Nanobody variants against a HicB family antitoxin

The target is a type II toxin-antitoxin system HicB family antitoxin from Cytophagales.

Target sequence: MEKKHPEEHIKINRTKSERRFQAELRLVSFKDGEFFMNYIPSLNLTGYGDTDEEARHMLMDIVLKDYIDNLMHLPESDLYIELRQYGWVRKPFLTKQLRNIQFLDTNTIKDTFNLPAETVIEEKYVTA

Starting nanobody, numbered sequentially along the chain: EVQLLESGGGLVQPGGSLRLSCAASGFIFSFHQMSWVRQAPGKGPEWVSGISNSGGYTYYAASVKGRFTISRDNSKNTLYLQMNSLRAEDTAVYYCARLPGGESGYGNVPRGQGTLVTVSS

The predicted pose of the binder on its target:
């Protein structure tokens, strides 16, 4: 049995009384020279800048918020199709909740960004 | 299918300007961050600039900061790069891409065929 990684989740509520996106997402951070990166693999979103704080702000407060706003304006079926491309699938019997069936490991991330093999990648989970 | 088509390259003298365009199709353009990446002859790819999905945040490699301006028009599915004060070292094939940014270039992501910029006296 393979060991499971910590679980990400998305919960979407689109009723006439509530329109909410909630998530727990894996965020990785790394440095490329003097350039700082923050990355959410499960949505393929980045933040970057001259400091980790600038990179985090770009990702969490600008890029992610813009993505969520766009996503929440889609028709319901299109919303789930968009998320499916990153491995998000609806849970059986809890169809407002999604889990991710993909996981990009650190070696794949290094290849994606063409990083040296010894690059230190830090990982944490963030609430959106 | 994702398609990216770069245009606007050409031969220009040092100190000159060019404006590159990238026409995008096959995906919801406004959902994706976009980048310009360049590859000079005999060198690996170099990330040049990136822009957030809405266009509200831009970032530049140190080598081009202050000279290049990235922009996008989400209603036209088009990405732009305004290049001013061009130098010989800017000579490269320029690609637009759906890359997550980074100074080391980009990995295994969709990109166009590129447009050649030659800066020569």
């Amino acid at each position: 049995m393979e060991k499971k990684h910590p679980e990400e989740h998305i919960k979407i509520n689109r009723t006439k009384s509530e329109r909410r996106f909630q998530a727990e997402l894996r965020l990785v951070s790394f440095k490329d020279g003097e350039f700082f990166m923050n990355y959410i693999p499960s949505l393929n979103l980045t933040g970057y800048g001259d400091t980790d704080e600038e990179a985090r702000h770009m990702l969490m407060d600008i890029v992610l918020k813009d993505y969520i706003d766009n996503l929440m304006h889609l028709p319901e079926s299109d919303l789930y199709i968009e998320l499916r491309q990153y491995g998000w699938v609806r849970k059986p019997f809890l169809t407002k909740q999604l889990r991710n069936i993909q996981f990009l490991d650190t070696n794949t991330i290094k290849d994606t960004f063409n990083l040296p093999a010894e690059t230190v990648i830090e990982e944490k989970y963030v609430t959106a | 299918e994702v398609q990216l088509l770069e245009s606007g390259g050409g031969l220009v003298q040092p100190g000159g300007s060019l404006r590159l365009s990238c026409a995008a199709s096959g995906f919801i353009f406004s959902f994706h961050q976009m980048s310009w990446v360049r590859q000079a002859p005999g060198k690996g790819p170099e990330w040049v600039s990136g822009i957030s999905n809405s266009g509200g945040y831009t970032y530049y490699a140190a080598s081009v900061k202050g000279r290049f301006t990235i922009s996008r028009d989400n209603s036209k599915n088009t990405l732009y790069l305004q290049m001013n004060s061009l130098r010989a070292e800017d000579t490269a094939v320029y690609y637009c891409a759906r890359l997550p940014g980074g100074e080391s270039g980009y990995g295994n992501v969709p990109r166009g065929q590129g447009t050649l910029v030659t800066v020569s006296s």

All structures and outcomes here are predicted rather than measured, and real binding may differ.

Round 1 makes the swaps F31L/Y106F in the binder. F31, in CDR1, lies against target Y67, N70, L71, L74 and E82, while Y106, in CDR3, only grazes target T112. The modelled interface improves, and both swaps are kept. L31 retains target Y67, N70 and E82, and the F106 backbone hydrogen-bonds to target N114. Binder I28 now reaches target L74, and binder H32 bonds to target Y86. The smaller leucine may let its neighbours settle closer, though either swap could be responsible.

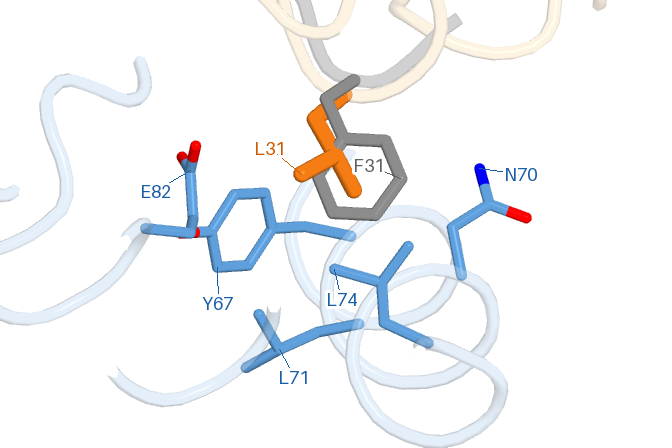
F31L beside target Y67, N70, L71, L74 and E82, with the old side chain gray, the new one orange and target residues blue. Only one of the repeated predictions is pictured each time, with dashes for its possible hydrogen bonds; a bond that most other predictions lack is treated as absent in the text.

Round 2 tries L31H/Y59W. L31 rests on target Y67, N70 and E82, and Y59, in CDR2, touches target F35 and Y48 and hydrogen-bonds to D50. Predicted binding is sharply reduced, so neither swap stays. H31 contacts target N70 and L74, and W59 trades the tyrosine's partners for target M58. A polar ring may suit the partly hydrophobic patch poorly, and tryptophan may be too large to sit where tyrosine does.

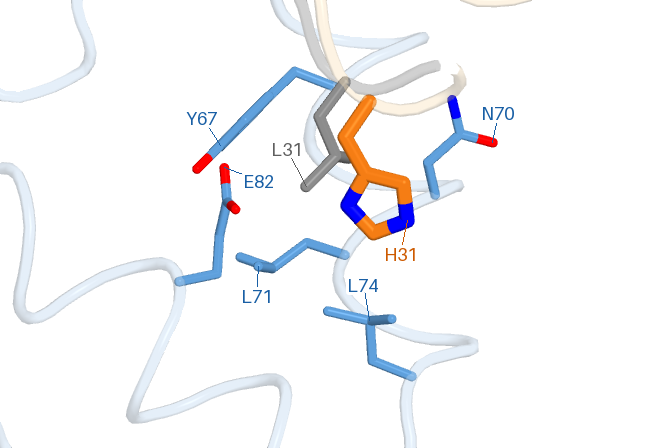
L31H with target Y67, N70, L71, L74 and E82.

Round 3 pairs S52G/E103D. S52, in CDR2, brushes target V63 and D66. E103, in CDR3, lies on target G33 and F35 and bonds through its backbone to D32. The modelled interface deteriorates, and the pair is dropped. G52 only skims target Y48 and D103 has no stable contact, although binder L99 gains target Y39. Aspartate keeps the charge but holds it nearer the backbone, which may be awkward beside the acidic target D32.

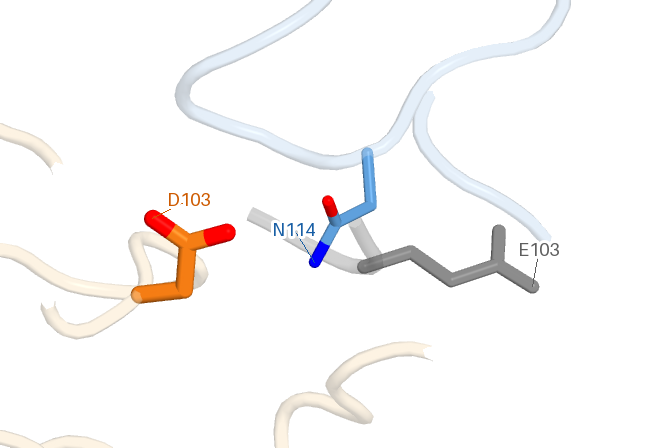
E103D near target N114, with the old binder laid onto the new pose.

Round 4 tests G50W/E103D. Binder G50 has marginal contact with target Y48, and E103 again starts against target D32, G33 and F35. The combination is expected to reduce affinity and is set aside. W50 hydrogen-bonds to target T46 and meets Y48 and M58, but D103 disengages and binder L99 loses target F113. The losses in CDR3 plausibly outweigh whatever the tryptophan adds.

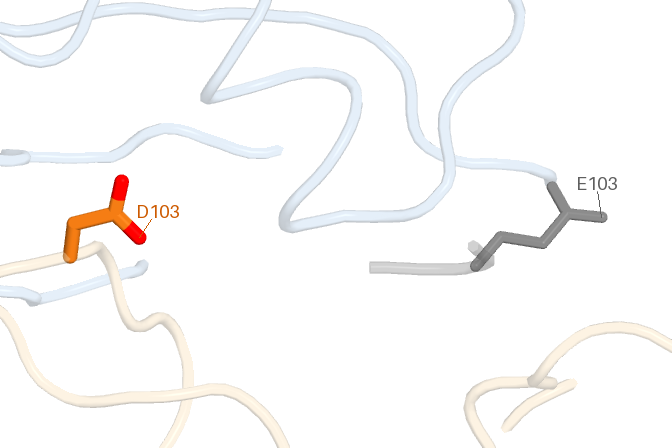
E103D, with the old binder superimposed on the new pose.

Round 5 introduces E103S/S104N. Next to E103 and its target partners D32, G33 and F35, binder S104 hydrogen-bonds to target D32 and N114. Predicted binding is essentially unchanged, so the round 1 variant remains the best design so far. S103 bonds to target D32 and the G33 backbone, while N104 keeps target N114 but releases D32. Binder Y59 also gains a bond to the backbone of target Y48. Serine seems to take over its neighbour's hold on D32, suggesting that a short side chain can serve at 103 if it donates a hydrogen bond.

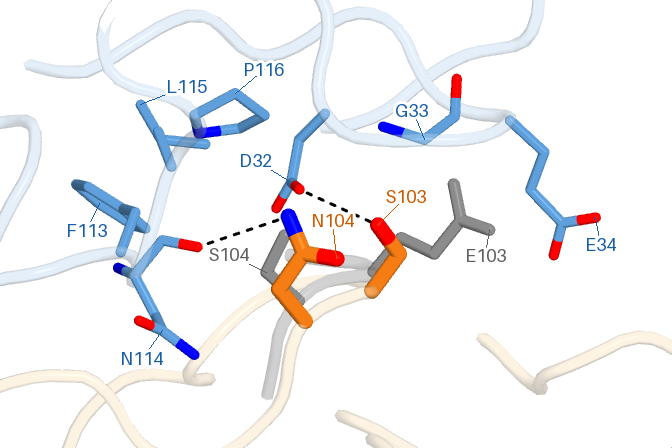
E103S/S104N with target D32, G33, E34, F113 and N114.

Round 6 applies L31F/Y57M. L31 contacts target Y67, N70 and E82, and Y57, in CDR2, leans on target M58 and I62. The modelled interface deteriorates, and the swaps are discarded. F31 regains target L71 and L74, and M57 keeps the tyrosine's partners, so the contacts do not explain the result. A preference for leucine at 31 would agree with round 1, but neither round isolates it.

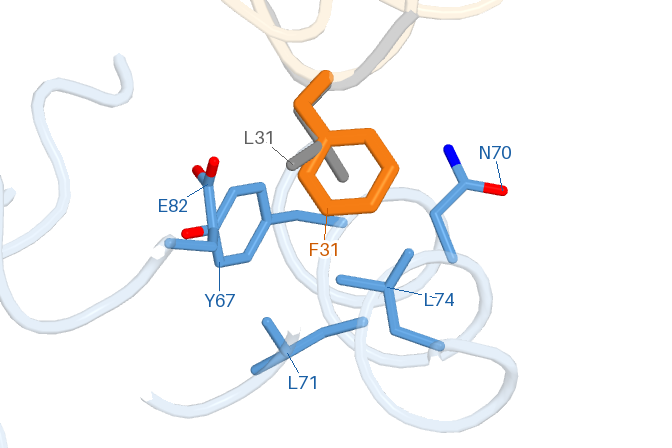
L31F among target Y67, N70, L71, L74 and E82.

Round 7 brings in S30R/L99G. S30, in CDR1, bonds through its backbone to target N70, and L99, in CDR3, sits against target F113. Predicted binding is improved, and this becomes the best design so far. R30 both lies along target N70 and hydrogen-bonds to it. G99 hardly reaches target N44, but binder G105 gains a backbone-to-backbone bond with target F113. Arginine's reach may help, as may the freedom glycine gives CDR3 to rearrange.

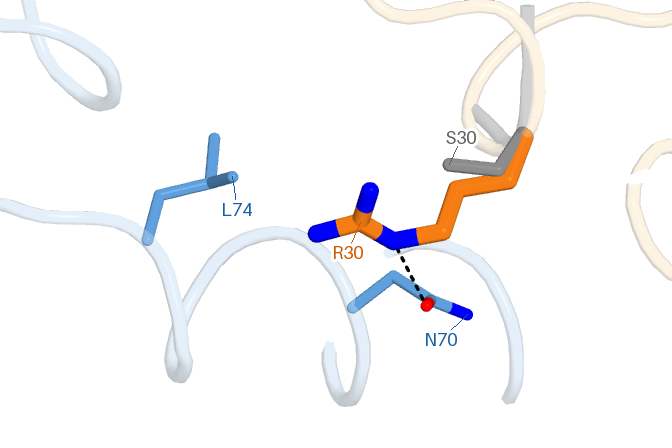
S30R with target N70 and L74.

Round 8 combines Y57F/E103D. Y57 covers target M58 and I62, while E103 touches target F35 and makes its backbone bond to D32. The pair is expected to reduce affinity greatly and is not kept. F57 holds only target I62, D103 has no lasting partner, and binder S104 loses hydrogen bonds to target D32 and N114. The disturbance around the aspartate appears to spread along the loop, though removing the hydroxyl at 57 may also contribute.

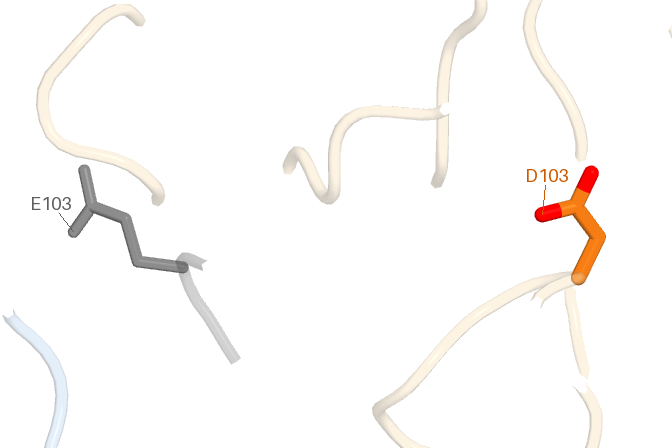
E103D, shown with the old binder overlaid on the new pose.

Round 9 examines I28Y/N53R. I28, in CDR1, rests on target L74, and N53, in CDR2, lightly touches target V63, D66 and Y67. Predicted binding is much reduced, and the round 7 design stands. The binder cannot be placed with confidence, so no new contacts can be assigned. Both side chains grow, and crowding against the target's helices is one possible cause.

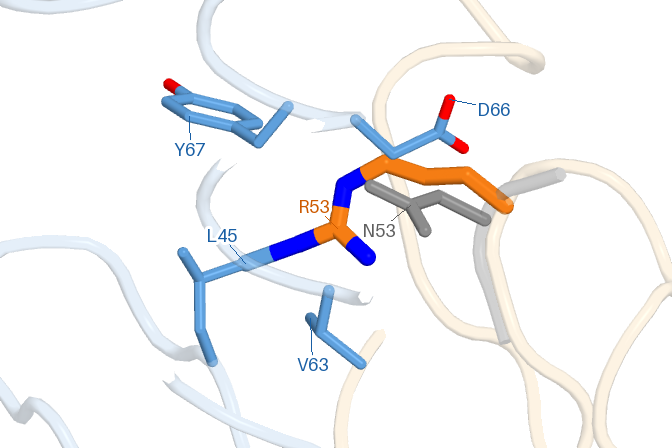
N53R with target L45, V63, D66 and Y67.

Round 10 changes adjacent CDR3 residues with G99Y/P100L. G99 grazes target N44, and P100 sits on target N44 and T46. The modelled interface deteriorates, so both are left as they were. Y99 scarcely meets target T112, and L100 keeps only target T46. Binder G105 loses its bond to target F113, and binder R30 its packing against target N70. Bulk at 99 may undo the loop arrangement seen in round 7.

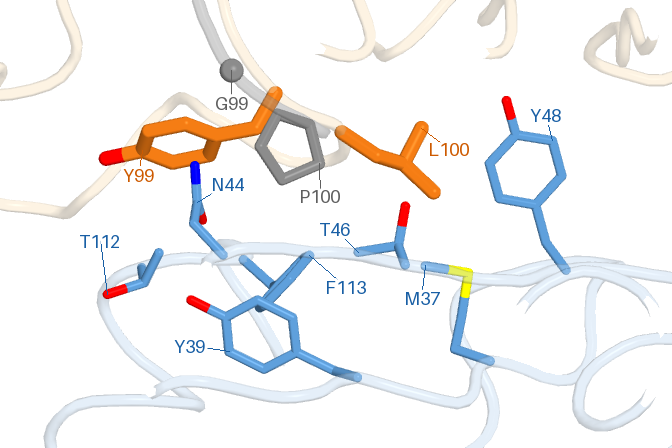
G99Y/P100L with target Y39, N44, T46, Y48, T112 and F113.

Round 11 turns to CDR1 with I28T/H32N. I28 contacts target L74, and H32 hydrogen-bonds to target E82 and Y86. Predicted binding is reduced, and the swaps are dropped. T28 and N32 keep only faint contact with target L74 and Y86, respectively. Threonine offers less hydrophobic surface, and asparagine is probably too short to reproduce the histidine's bonds.

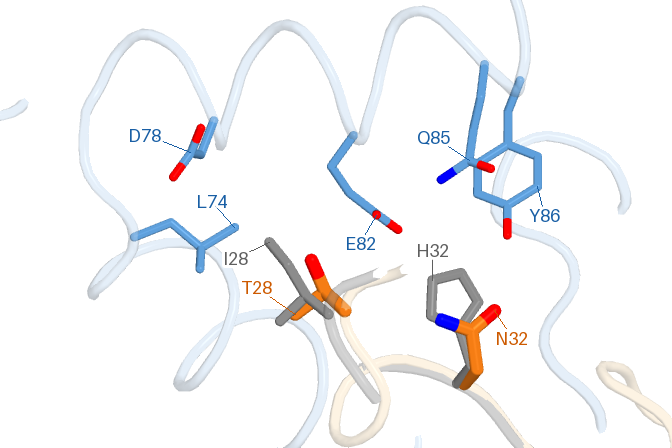
I28T/H32N with target L74, D78, E82, Q85 and Y86.

Round 12 tries R30S/Q33E. R30 engages target N70, and Q33, also in CDR1, hydrogen-bonds to both the backbone and side chain of target T46. These swaps are expected to reduce affinity and are not carried forward. S30 only brushes N70, and E33 loses the bond to the T46 backbone. Glutamine's amide can donate as well as accept hydrogen bonds, which may suit this target strand better than a carboxylate that only accepts.

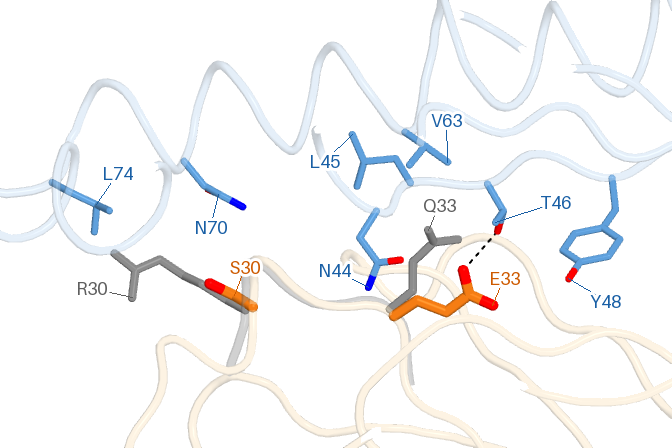
R30S/Q33E with target N44, L45, T46 and N70.

Round 13 tests R30Q/H32T, where R30 bonds to target N70 and H32 to target E82 and Y86. The modelled interface deteriorates, leaving the best design so far in place. Q30 lies against N70 without a hydrogen bond, T32 finds no steady partner, and binder G105 loses its bond to target F113. As in round 11, losing the histidine's bonds is a likely cost, although a second swap again accompanies it.

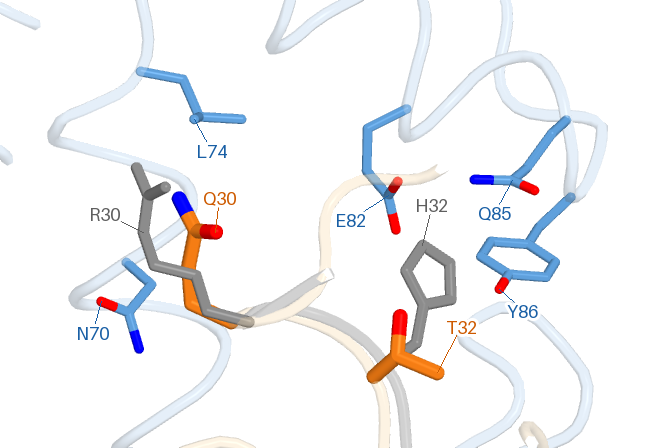
R30Q/H32T with target N70, L74, E82, Q85 and Y86.

Round 14 replaces two CDR2 tyrosines with Y57G/Y59L. Y57 touches target M58 and I62, and Y59 touches target Y48 and M58. Predicted binding is about the same, and the tyrosines stay. The G57 backbone bonds to target Y48 and L59 lies on target F35 and Y48, while binder G101 loses its bond to Y48. The new contacts seem to offset the old, so neither ring looks indispensable.

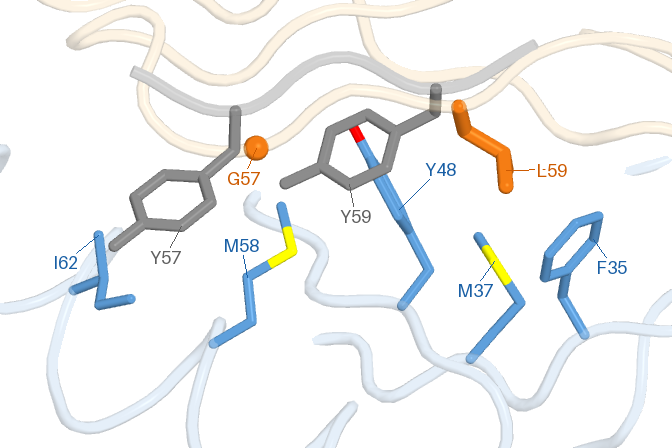
Y57G/Y59L with target F35, M37, Y48, M58 and I62.

Round 15 makes the CDR3 swaps P100L/G101F. P100 rests on target N44 and T46, and the G101 backbone bonds to target Y48. The pair is expected to enhance affinity and is kept. L100 spans target T46 and Y48, and F101 meets target F113. Binder E103 gains contact with target G33 and a bond to the E34 backbone, and binder S104 settles against target N114. In exchange, binder R30 leaves target N70, and binder Q33 loses its bond to the side chain of target T46. Added hydrophobic burial probably outweighs these losses. P100L also appears in round 10, so the gain may depend on F101, on retaining G99, or on both.

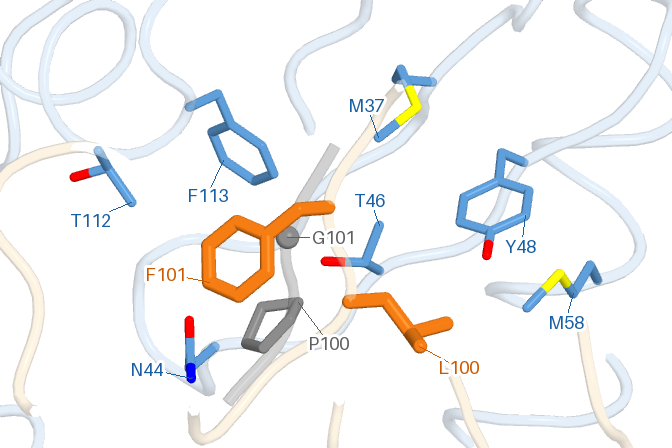
P100L/G101F with target N44, T46, Y48 and F113.

The round 15 design is the best overall, carrying S30R/F31L/L99G/P100L/G101F/Y106F. Its interface is modelled with confidence, and its predicted binding is greatly improved over the start.

Final sequence: EVQLLESGGGLVQPGGSLRLSCAASGFIFRLHQMSWVRQAPGKGPEWVSGISNSGGYTYYAASVKGRFTISRDNSKNTLYLQMNSLRAEDTAVYYCARGLFGESGFGNVPRGQGTLVTVSS

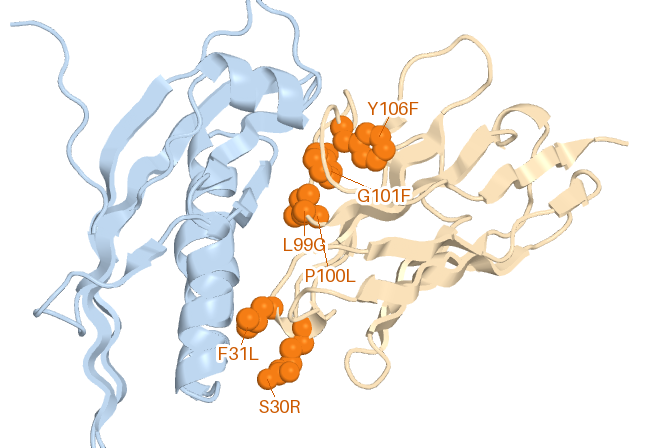
The whole final complex, with the target pale blue, the binder pale orange and side chains that differ from the start as orange spheres.

Against the target's helices, the predictions favor a CDR1 with medium-sized aliphatic residues: I28 on target L74, and L31 on target Y67, N70, L71 and E82. They also favor hydrogen-bonding side chains alongside, with H32 reaching target E82 and Y86 and the Q33 amide meeting the target strand at T46. R30 arrives in a favorable pair, but its contact does not persist. Framework W47 and CDR2 Y57 and Y59 cover the hydrophobic surface of target F35, Y48, M58 and I62, where glycine at 57 together with leucine at 59 does about as well.

In CDR3, the predictions favor glycine at 99 followed by hydrophobic L100 and F101, facing target T46, Y48 and F113. Polar residues at 103 and 104, either glutamate and serine or serine and asparagine, link target D32 and N114. Binder R98 bonds to target Q85, and binder G107 and V109 hold the region of target D111 and T112, though these three positions are not varied.

The clearest thing to avoid is aspartate at binder position 103, which loses steady contact whenever it appears. The predictions also disfavor variants with shorter residues at 32, glutamate at 33 or tyrosine at 99, and strongly disfavor L31H/Y59W and I28Y/N53R. Because every swap comes in a pair, each single-position preference remains an inference.